# Nanobody substitutions against a Nocardia farcinica YbaB/EbfC protein

Target, a YbaB/EbfC DNA-binding family protein: MTEDLERLAGHVAELDAAVHAVRGTACSPDGSVYMEVDIYGAITRLQLTDFAMERGPQRLAQLVTTCHDRAHAAAVTAARAAHDSVRAQQDSRGLR

Starting nanobody (VHH): QVQLQESGGGLVQAGGSLRLSCAASGSISSINIMGWYRQAPGKEREFVAGILDDGLTDYADSVKGRFTISRDNDTVYLQMNSLKPEDTAVYYCAAISFSGGPRRGPANYWGQGTQVTVSS

The two are predicted to dock like this:
């Protein structure tokens, strides 16, 4: 019973670590914005290229907003993939 | 280390069409965006069209409905229909890579430019 609880806690910690490590990225098609976000949507990297200075502030704001939405969606997708991969590895280790 | 080679420019009458091509060579697997900018004499360079590696596109308002960007492997195309004299410019192919990681800026690559002249 205690060994089963410790094994489960280890599997949960492994899944949690993998999910929280992922980042999603996106860039705008005109090349002005690049963004990286975590699974909570926090921006972990934002880069503007020289092209951004040619867009004007309103268009640039639209591109940043769109990039954030796309990067966050990518992070969520990557988190699901990371979870499933670790889960499959855990299941494989449990079969002898 | 990406090289871009444009082709397809030239002289055309208003209402005509041209198709620009830009072939990329070198370390092209790292390219995230390919696209076109243009610069007319005495004017600032402006965005024309861009395409991501997943096919998402964007266009300047001045060319929407008339220009179509497409990509086939390492070559990007710009089909320009219903050309107007105000489309006269040097057209530059551009490529951008963000694969250098968090401490590196994006790598920007430019072609040499191809002249498009639209006469009335």
């Amino acid at each position: 019973m205690t060994e089963d609880l410790e094994r489960l806690a280890g599997h949960v910690a492994e899944l949690d670590a993998a999910v929280h490590a992922v980042r999603g990225t996106a860039c705008s098609p005109d090349g002005s914005v690049y963004m990286e976000v975590d699974i909570y949507g926090a921006i972990t990297r934002l880069q503007l290229t020289d092209f951004a200075m040619e867009r004007g502030p309103q268009r640039l704001a639209q591109l940043v907003t769109t990039c954030h939405d796309r990067a966050h969606a990518a992070a969520v997708t990557a988190a699901r993939a990371a979870h499933d991969s670790v889960r499959a590895q855990q299941d494989s280790r449990g079969l002898r | 280390q990406v090289q871009l080679q444009e082709s397809g420019g030239g002289l055309v009458q208003a209402g005509g069409s041209l198709r620009l091509s830009c072939a990329a060579s070198g370390s092209i697997s790292s390219i995230n965006i390919m696209g076109w900018y243009r610069q007319a004499p005495g004017k600032e360079r402006e965005f024309v069209a861009g395409i991501l590696d997943d096919g998402l596109t964007d266009y300047a308002d001045s060319v929407k409905g008339r220009f179509t960007i497409s990509r086939d492997n390492d070559t990007v195309y710009l089909q320009m229909n219903s050309l107007k004299p105000e489309d006269t410019a040097v057209y530059y192919c551009a490529a951008i890579s963000f694969s250098g990681g968090p401490r590196r800026g994006p790598a920007n690559y430019w072609g040499q430019g191809t002249q498009v002249t639209v006469s009335s």

The site spanned the target's C27–G31 stretch, strand residues Y34, R45 and Q47, loop residues T49, F51 and R55, and helical E54, R59 and R70. Numbering is sequential along each chain, with no antibody scheme, and residues belong to the binder unless marked as the target's.

All structures and binding outcomes here were computed, and none was measured in an assay. Each mutant was built on, and compared with, the best design so far, called the incumbent.

## The CDR loops across the site

The first mutant combined D to P at position 58 with P to E at position 102. D58 lay against target P29, near the like-charged target D30, and formed a salt bridge with target R59; P102 grazed target R45. The pair was likely very detrimental to binding relative to the starting design. No reliable pose emerged, perhaps because proline removed the charge and constrained the backbone.

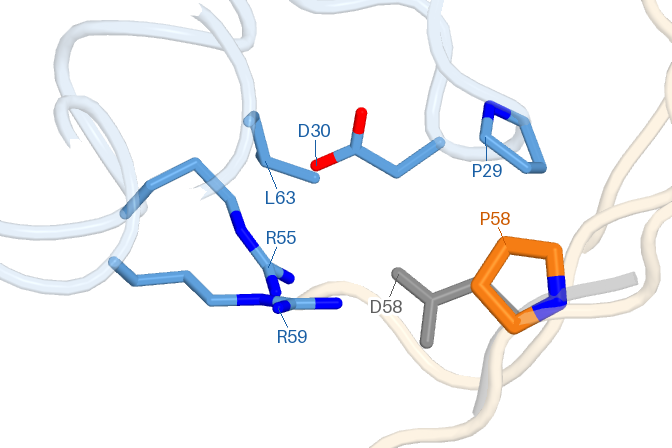
D to P at position 58, overlaid on the earlier pose near target P29, D30 and R59, with the old side chain gray, the new orange and the target blue. Here and below, any dashes link polar atoms that lie close in one sampled model; the text goes by what most predictions agree on, which may be fewer bonds.

Next came L to F at position 52 and R to H at position 104. L52 rested on target C27 and P29, and R104 made a backbone hydrogen bond to target Q47. In the prediction, these appeared to compromise binding severely. The mutant could not be placed confidently, leaving the cause open.

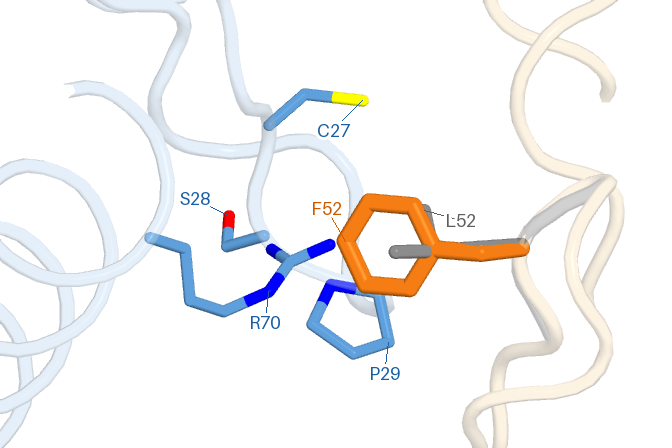
L to F at position 52, overlaid on the earlier pose near target C27 and P29.

I to V at position 33 was paired with R to Y at position 104. I33 touched target C27, P29 and G31, while R104 had its backbone bond to target Q47. The modelled complex was greatly stabilized, and this mutant became the incumbent. V33 kept target P29 and G31; Y104 made no lasting contact. Elsewhere, D58 gained a salt bridge to target R55, the G101 backbone bonded to target Q47, and N108 reached target F51. The benefit may therefore have come indirectly, through better seating of the loops.

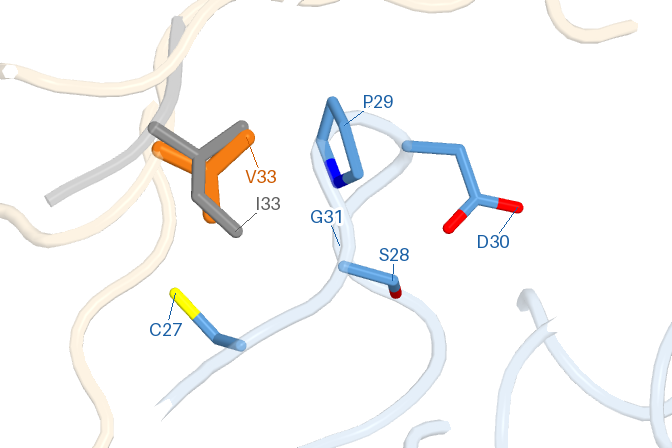
I to V at position 33, with target C27, P29 and G31.

## CDR2 around target P29, with CDR3 partners

L to Y at position 56 came with T to A at position 57. L56 packed against target P29 and R70, and T57 only brushed target P29. Predicted binding stayed about as it was, so the incumbent remained. Both new residues kept those contacts, suggesting room for a ring at 56 and little need for the hydroxyl at 57.

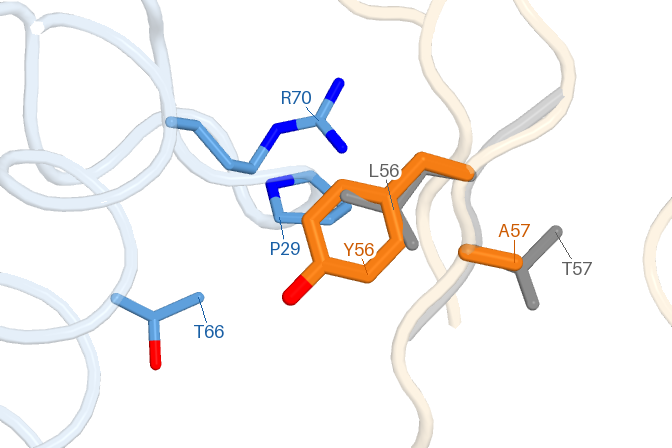
L to Y at position 56 and T to A at position 57, with target P29 and R70.

Another mutant carried D to N at position 58 and G to E at position 105. D58 bridged target R55 and R59, while G105 barely met target Q47. Applied to this binder, the pair was predicted to be highly detrimental. No dependable pose was found. Asparagine preserves aspartate's size without its charge, which pointed to the salt bridges, although E105 could also have been responsible.

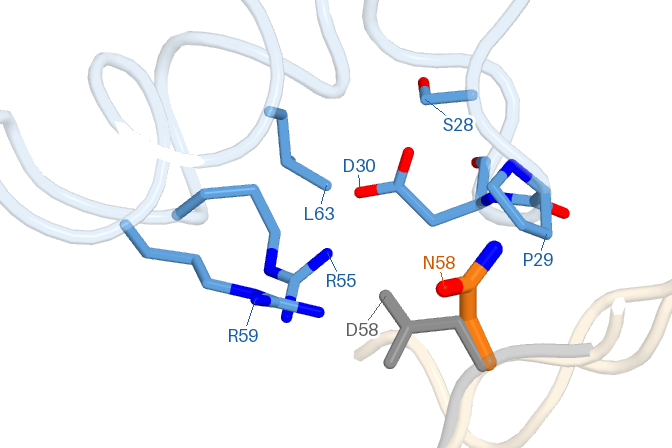
D to N at position 58, overlaid on the earlier pose near target D30, R55 and R59.

G to D at position 50 was combined with P to E at position 102. G50 skimmed target P29, and P102 now leaned on target R45. Relative to the incumbent, this was likely very harmful to binding. The model settled on no pose. An acid at 50 may have crowded the target loop, and a possible charge pair between E102 and target R45 brought no evident rescue.

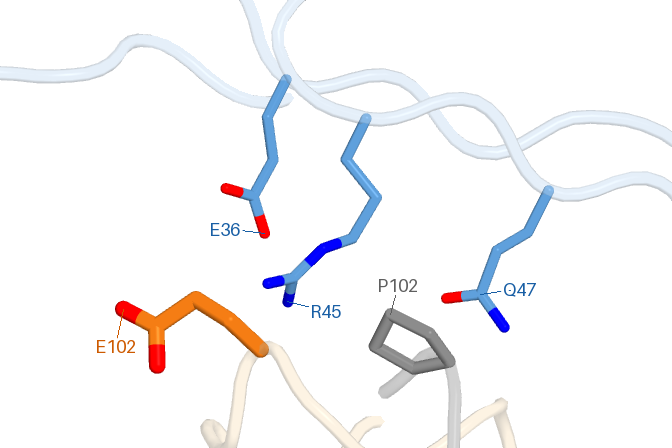
P to E at position 102, overlaid on the earlier pose near target E36, R45 and Q47.

L to W at position 52 and D to Q at position 58 replaced the leucine on target C27 and P29 and the acid between the target arginines. Computed binding appeared compromised. In a different pose, W52 touched target S28, P29, T66, C67 and R70, while Q58 hydrogen-bonded to target D30 and packed on target L63. These contacts apparently did not make up for the lost salt bridges.

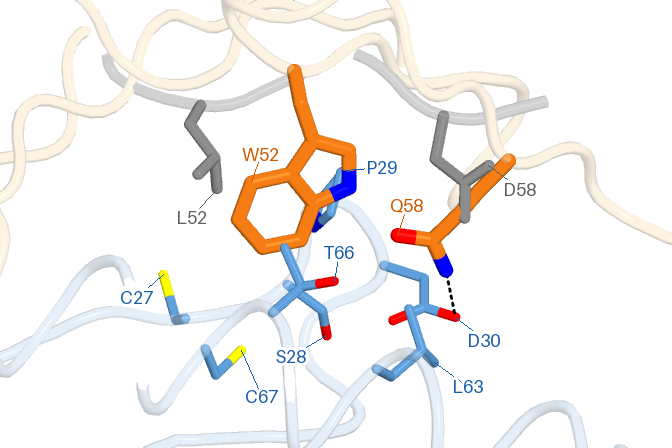
L to W at position 52 and D to Q at position 58, with target P29, D30, L63 and C67.

The same two contact points were then changed by L to F at position 52 and D to Q at position 58. The predicted complex was strongly destabilized, with no credible pose. Alongside Q58, phenylalanine thus fared worse than the larger tryptophan, so bulk alone was no explanation.

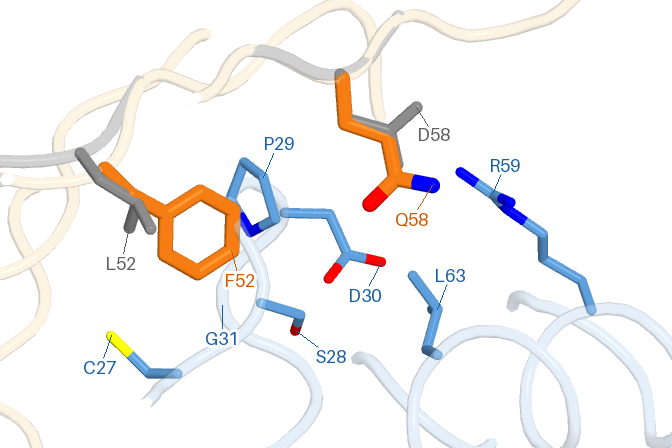
L to F at position 52 and D to Q at position 58, overlaid on the earlier pose near target P29, D30 and R59.

L to F at position 52 was also tried with G to A at position 101, changing the leucine on target C27 and P29 and the glycine bonded to target Q47. Predicted binding weakened sharply, again without a trustworthy pose. F52 had now fared badly with three different partners, suggesting that its rigid ring fitted this spot poorly.

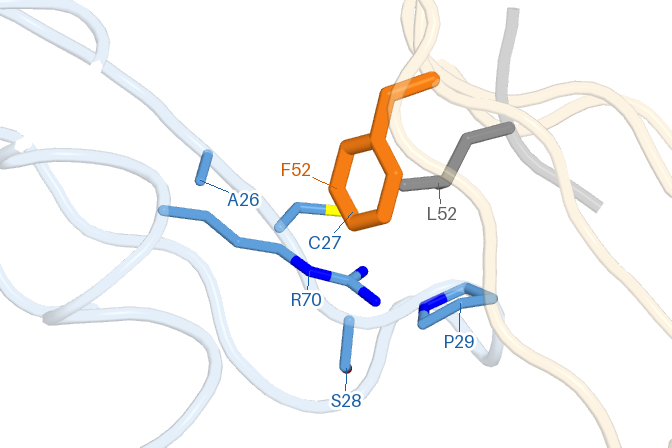
L to F at position 52, with target C27, P29 and R70.

## The target strands, F51 and R70

F to Y at position 98 accompanied N to W at position 108. F98 lay on target C27, Y34 and T49, and N108 on target F51. The pair was predicted to be beneficial and gave the new incumbent. In a shifted pose, Y98 packed on target A26, C27 and Y34 and hydrogen-bonded to the target C27 backbone, while W108 covered target G31 and F51. L52 reached target R70 and P102 reached target R23 and E36, though binder R45 lost its salt bridge to target E54. The added hydroxyl and the larger nonpolar surface could each have helped.

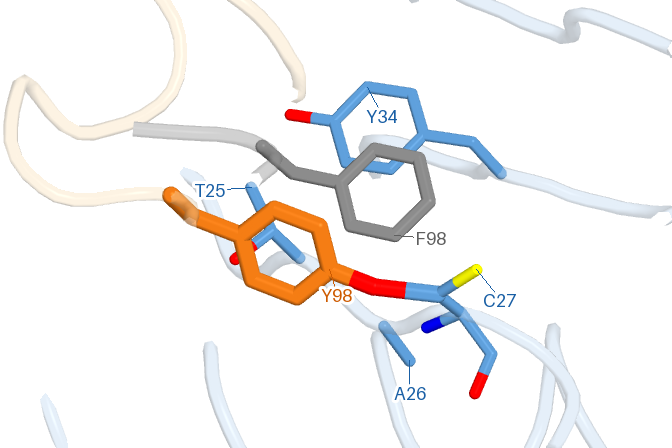
F to Y at position 98, with the old binder overlaid on the new pose near target A26, C27 and Y34.

D to E at position 54 and T to S at position 57 altered a salt bridge to target R70 and a glancing contact with target P29. They were likely neutral for binding and were not kept. Both contacts survived, presumably because the flexible arginine accommodated a longer acid.

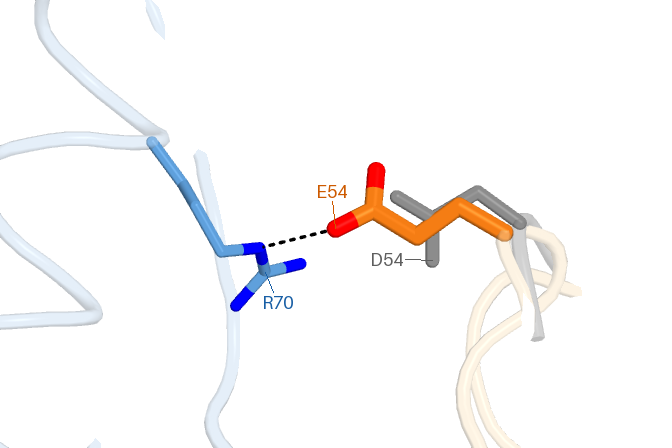
D to E at position 54, with target R70.

I to V at position 51 was joined by D to Y at position 54. I51 hardly touched target P29, and D54 paired with target R70. Modelled binding appeared badly compromised. V51 remained marginal, Y54 hydrogen-bonded to and packed on target R70, and L52 lost that arginine. A neutral ring may have been a poor replacement for the charge in this pose.

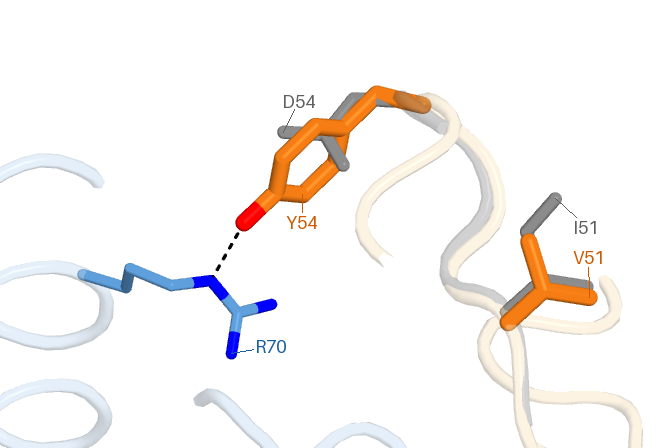
I to V at position 51 and D to Y at position 54, with target R70.

G to I at position 50 and D to V at position 58 changed the glycine beside target P29 and the acid bridging target R55 and R59. The computed complex was heavily destabilized, and no pose was convincing. Crowding at 50, lost charge at 58, or both were plausible causes.

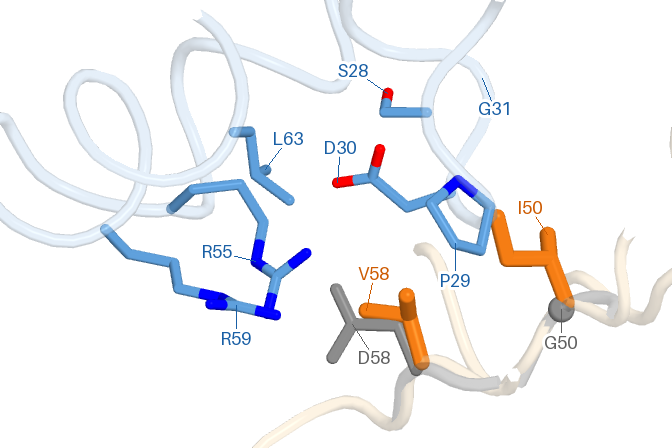
G to I at position 50 and D to V at position 58, overlaid on the earlier pose near target P29, R55 and R59.

Y to F at position 98 came with G to E at position 101. Y98 had its hydrogen bond to the target C27 backbone, while G101 grazed target Y34. Predicted binding weakened. F98 moved onto target Y34, Q47 and T49, with a backbone bond to target R45, and E101 found no stable partner. The result was consistent with a useful hydroxyl at 98, without isolating it.

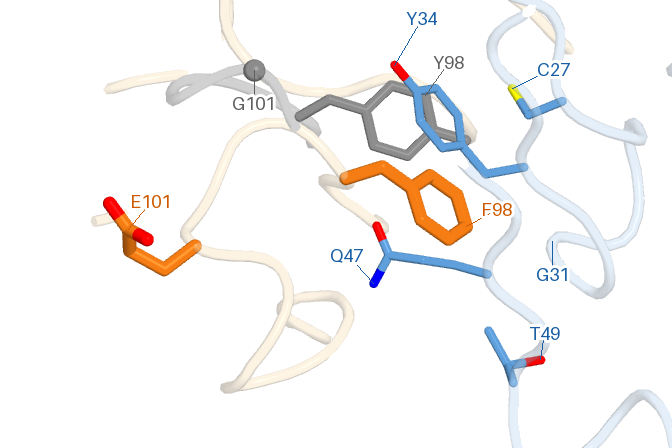
Y to F at position 98 and G to E at position 101, with the old binder overlaid on the new pose near target C27, Y34 and Q47.

V to A at position 33 was combined with W to I at position 108. V33 touched target C27 and P29, and W108 touched target G31 and F51. This was predicted to benefit binding, and the mutant became the incumbent. The pose shifted, with A33 only skirting the target loop and I108 packing on target T49 and F51. N32 and L52 gained target C27, and I51 formed a backbone-to-backbone bond with target P29, although Y37 lost its bond to the target D30 backbone. Smaller side chains may have let the backbones approach more closely.

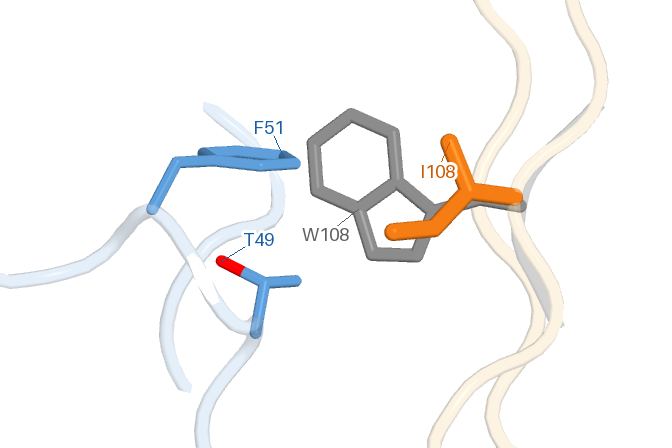
W to I at position 108, with the old binder overlaid on the new pose near target T49 and F51.

## Contacts at target C27, Q47 and P29

N to K at position 32 and G to S at position 101 replaced a residue resting on target C27 and one whose backbone bonded to target Q47. They were likely very detrimental to binding. K32 kept its contact and Y37 regained its bond, but S101 barely reached target Q47 and Y98 lost a backbone bond to target R45. Poorer backbone pairing along the strand may have contributed.

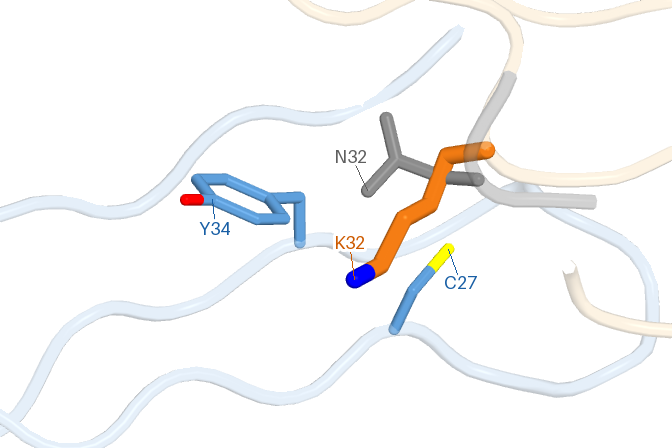
N to K at position 32, with target C27 and Y34.

D to L at position 54 was paired with G to V at position 101. D54 by now only grazed target R70, while G101 bonded to target Q47. The pair appeared neutral in the prediction, and the incumbent stood. Neither new residue held a steady contact, and the P102 backbone bonded to target Q47 as Y104 let go. Neither the acid nor the glycine seemed essential in this pose.

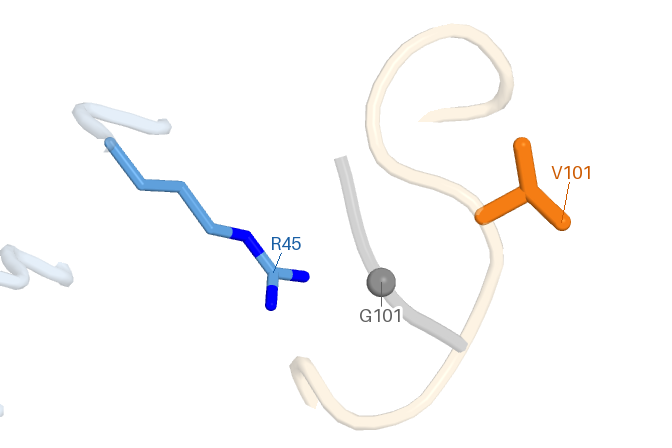
G to V at position 101, with target R45.

L to I at position 56 came with D to T at position 58. L56 packed on target P29 and R70, and D58 bridged target R55 and R59. The modelled complex was greatly destabilized. I56 scarcely touched target R70, and T58 retained only target P29. F47 lost target R55 and I51 lost its backbone bond, suggesting that CDR2 had loosened without the salt bridges.

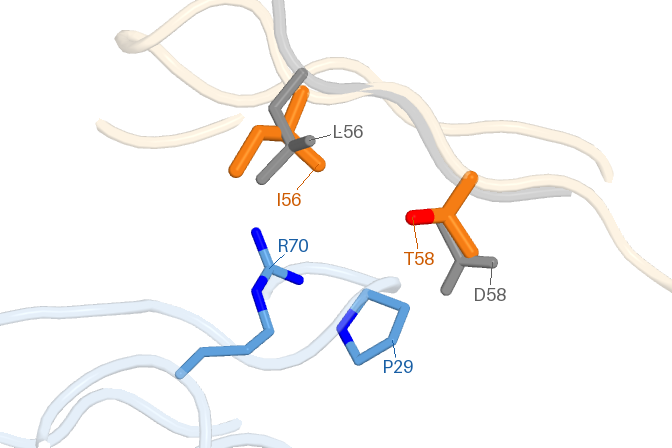
L to I at position 56 and D to T at position 58, with the old binder overlaid on the new pose near target P29 and R70.

## The resulting interface

The best design carried A33, Y98, Y104 and I108. It had a confidently modelled interface and was predicted to bind far better than the start.

Its sequence: QVQLQESGGGLVQAGGSLRLSCAASGSISSINAMGWYRQAPGKEREFVAGILDDGLTDYADSVKGRFTISRDNDTVYLQMNSLKPEDTAVYYCAAISYSGGPRYGPAIYWGQGTQVTVSS

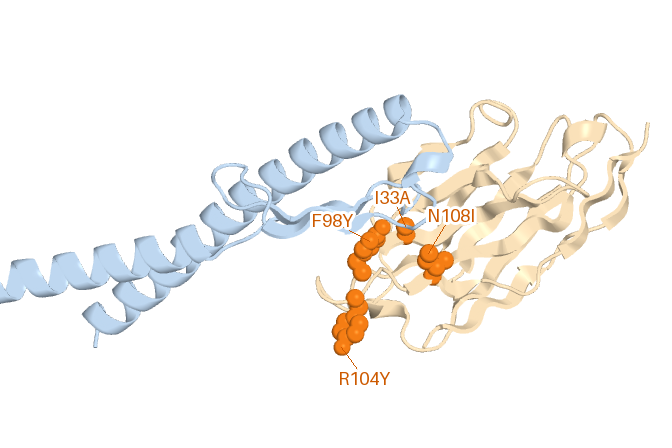
The final complex, with the target pale blue, the binder pale orange and side chains differing from the start as orange spheres.

Substitutions were always made in pairs, so preferences at single positions remained inferences. The predictions favored aspartate at 58, facing target R55 and R59: every mutant replacing it fared worse, despite the like-charged target D30 nearby. Around target P29, they favored leucine at 52, leucine or tyrosine at 56, glycine at 50 and a small residue at 33.

In CDR3, they favored tyrosine at 98 against target C27 and Y34, backbone hydrogen bonds to target R45 and Q47, and a nonpolar residue at 108, joining Y37 and I96 on target F51. Position 57 tolerated small alternatives, and an acid at 54 seemed useful only while it engaged target R70. The changes to avoid, on these predictions, were loss of the charge at 58, aromatic rings at 52, larger residues at 50 and glutamate at 102.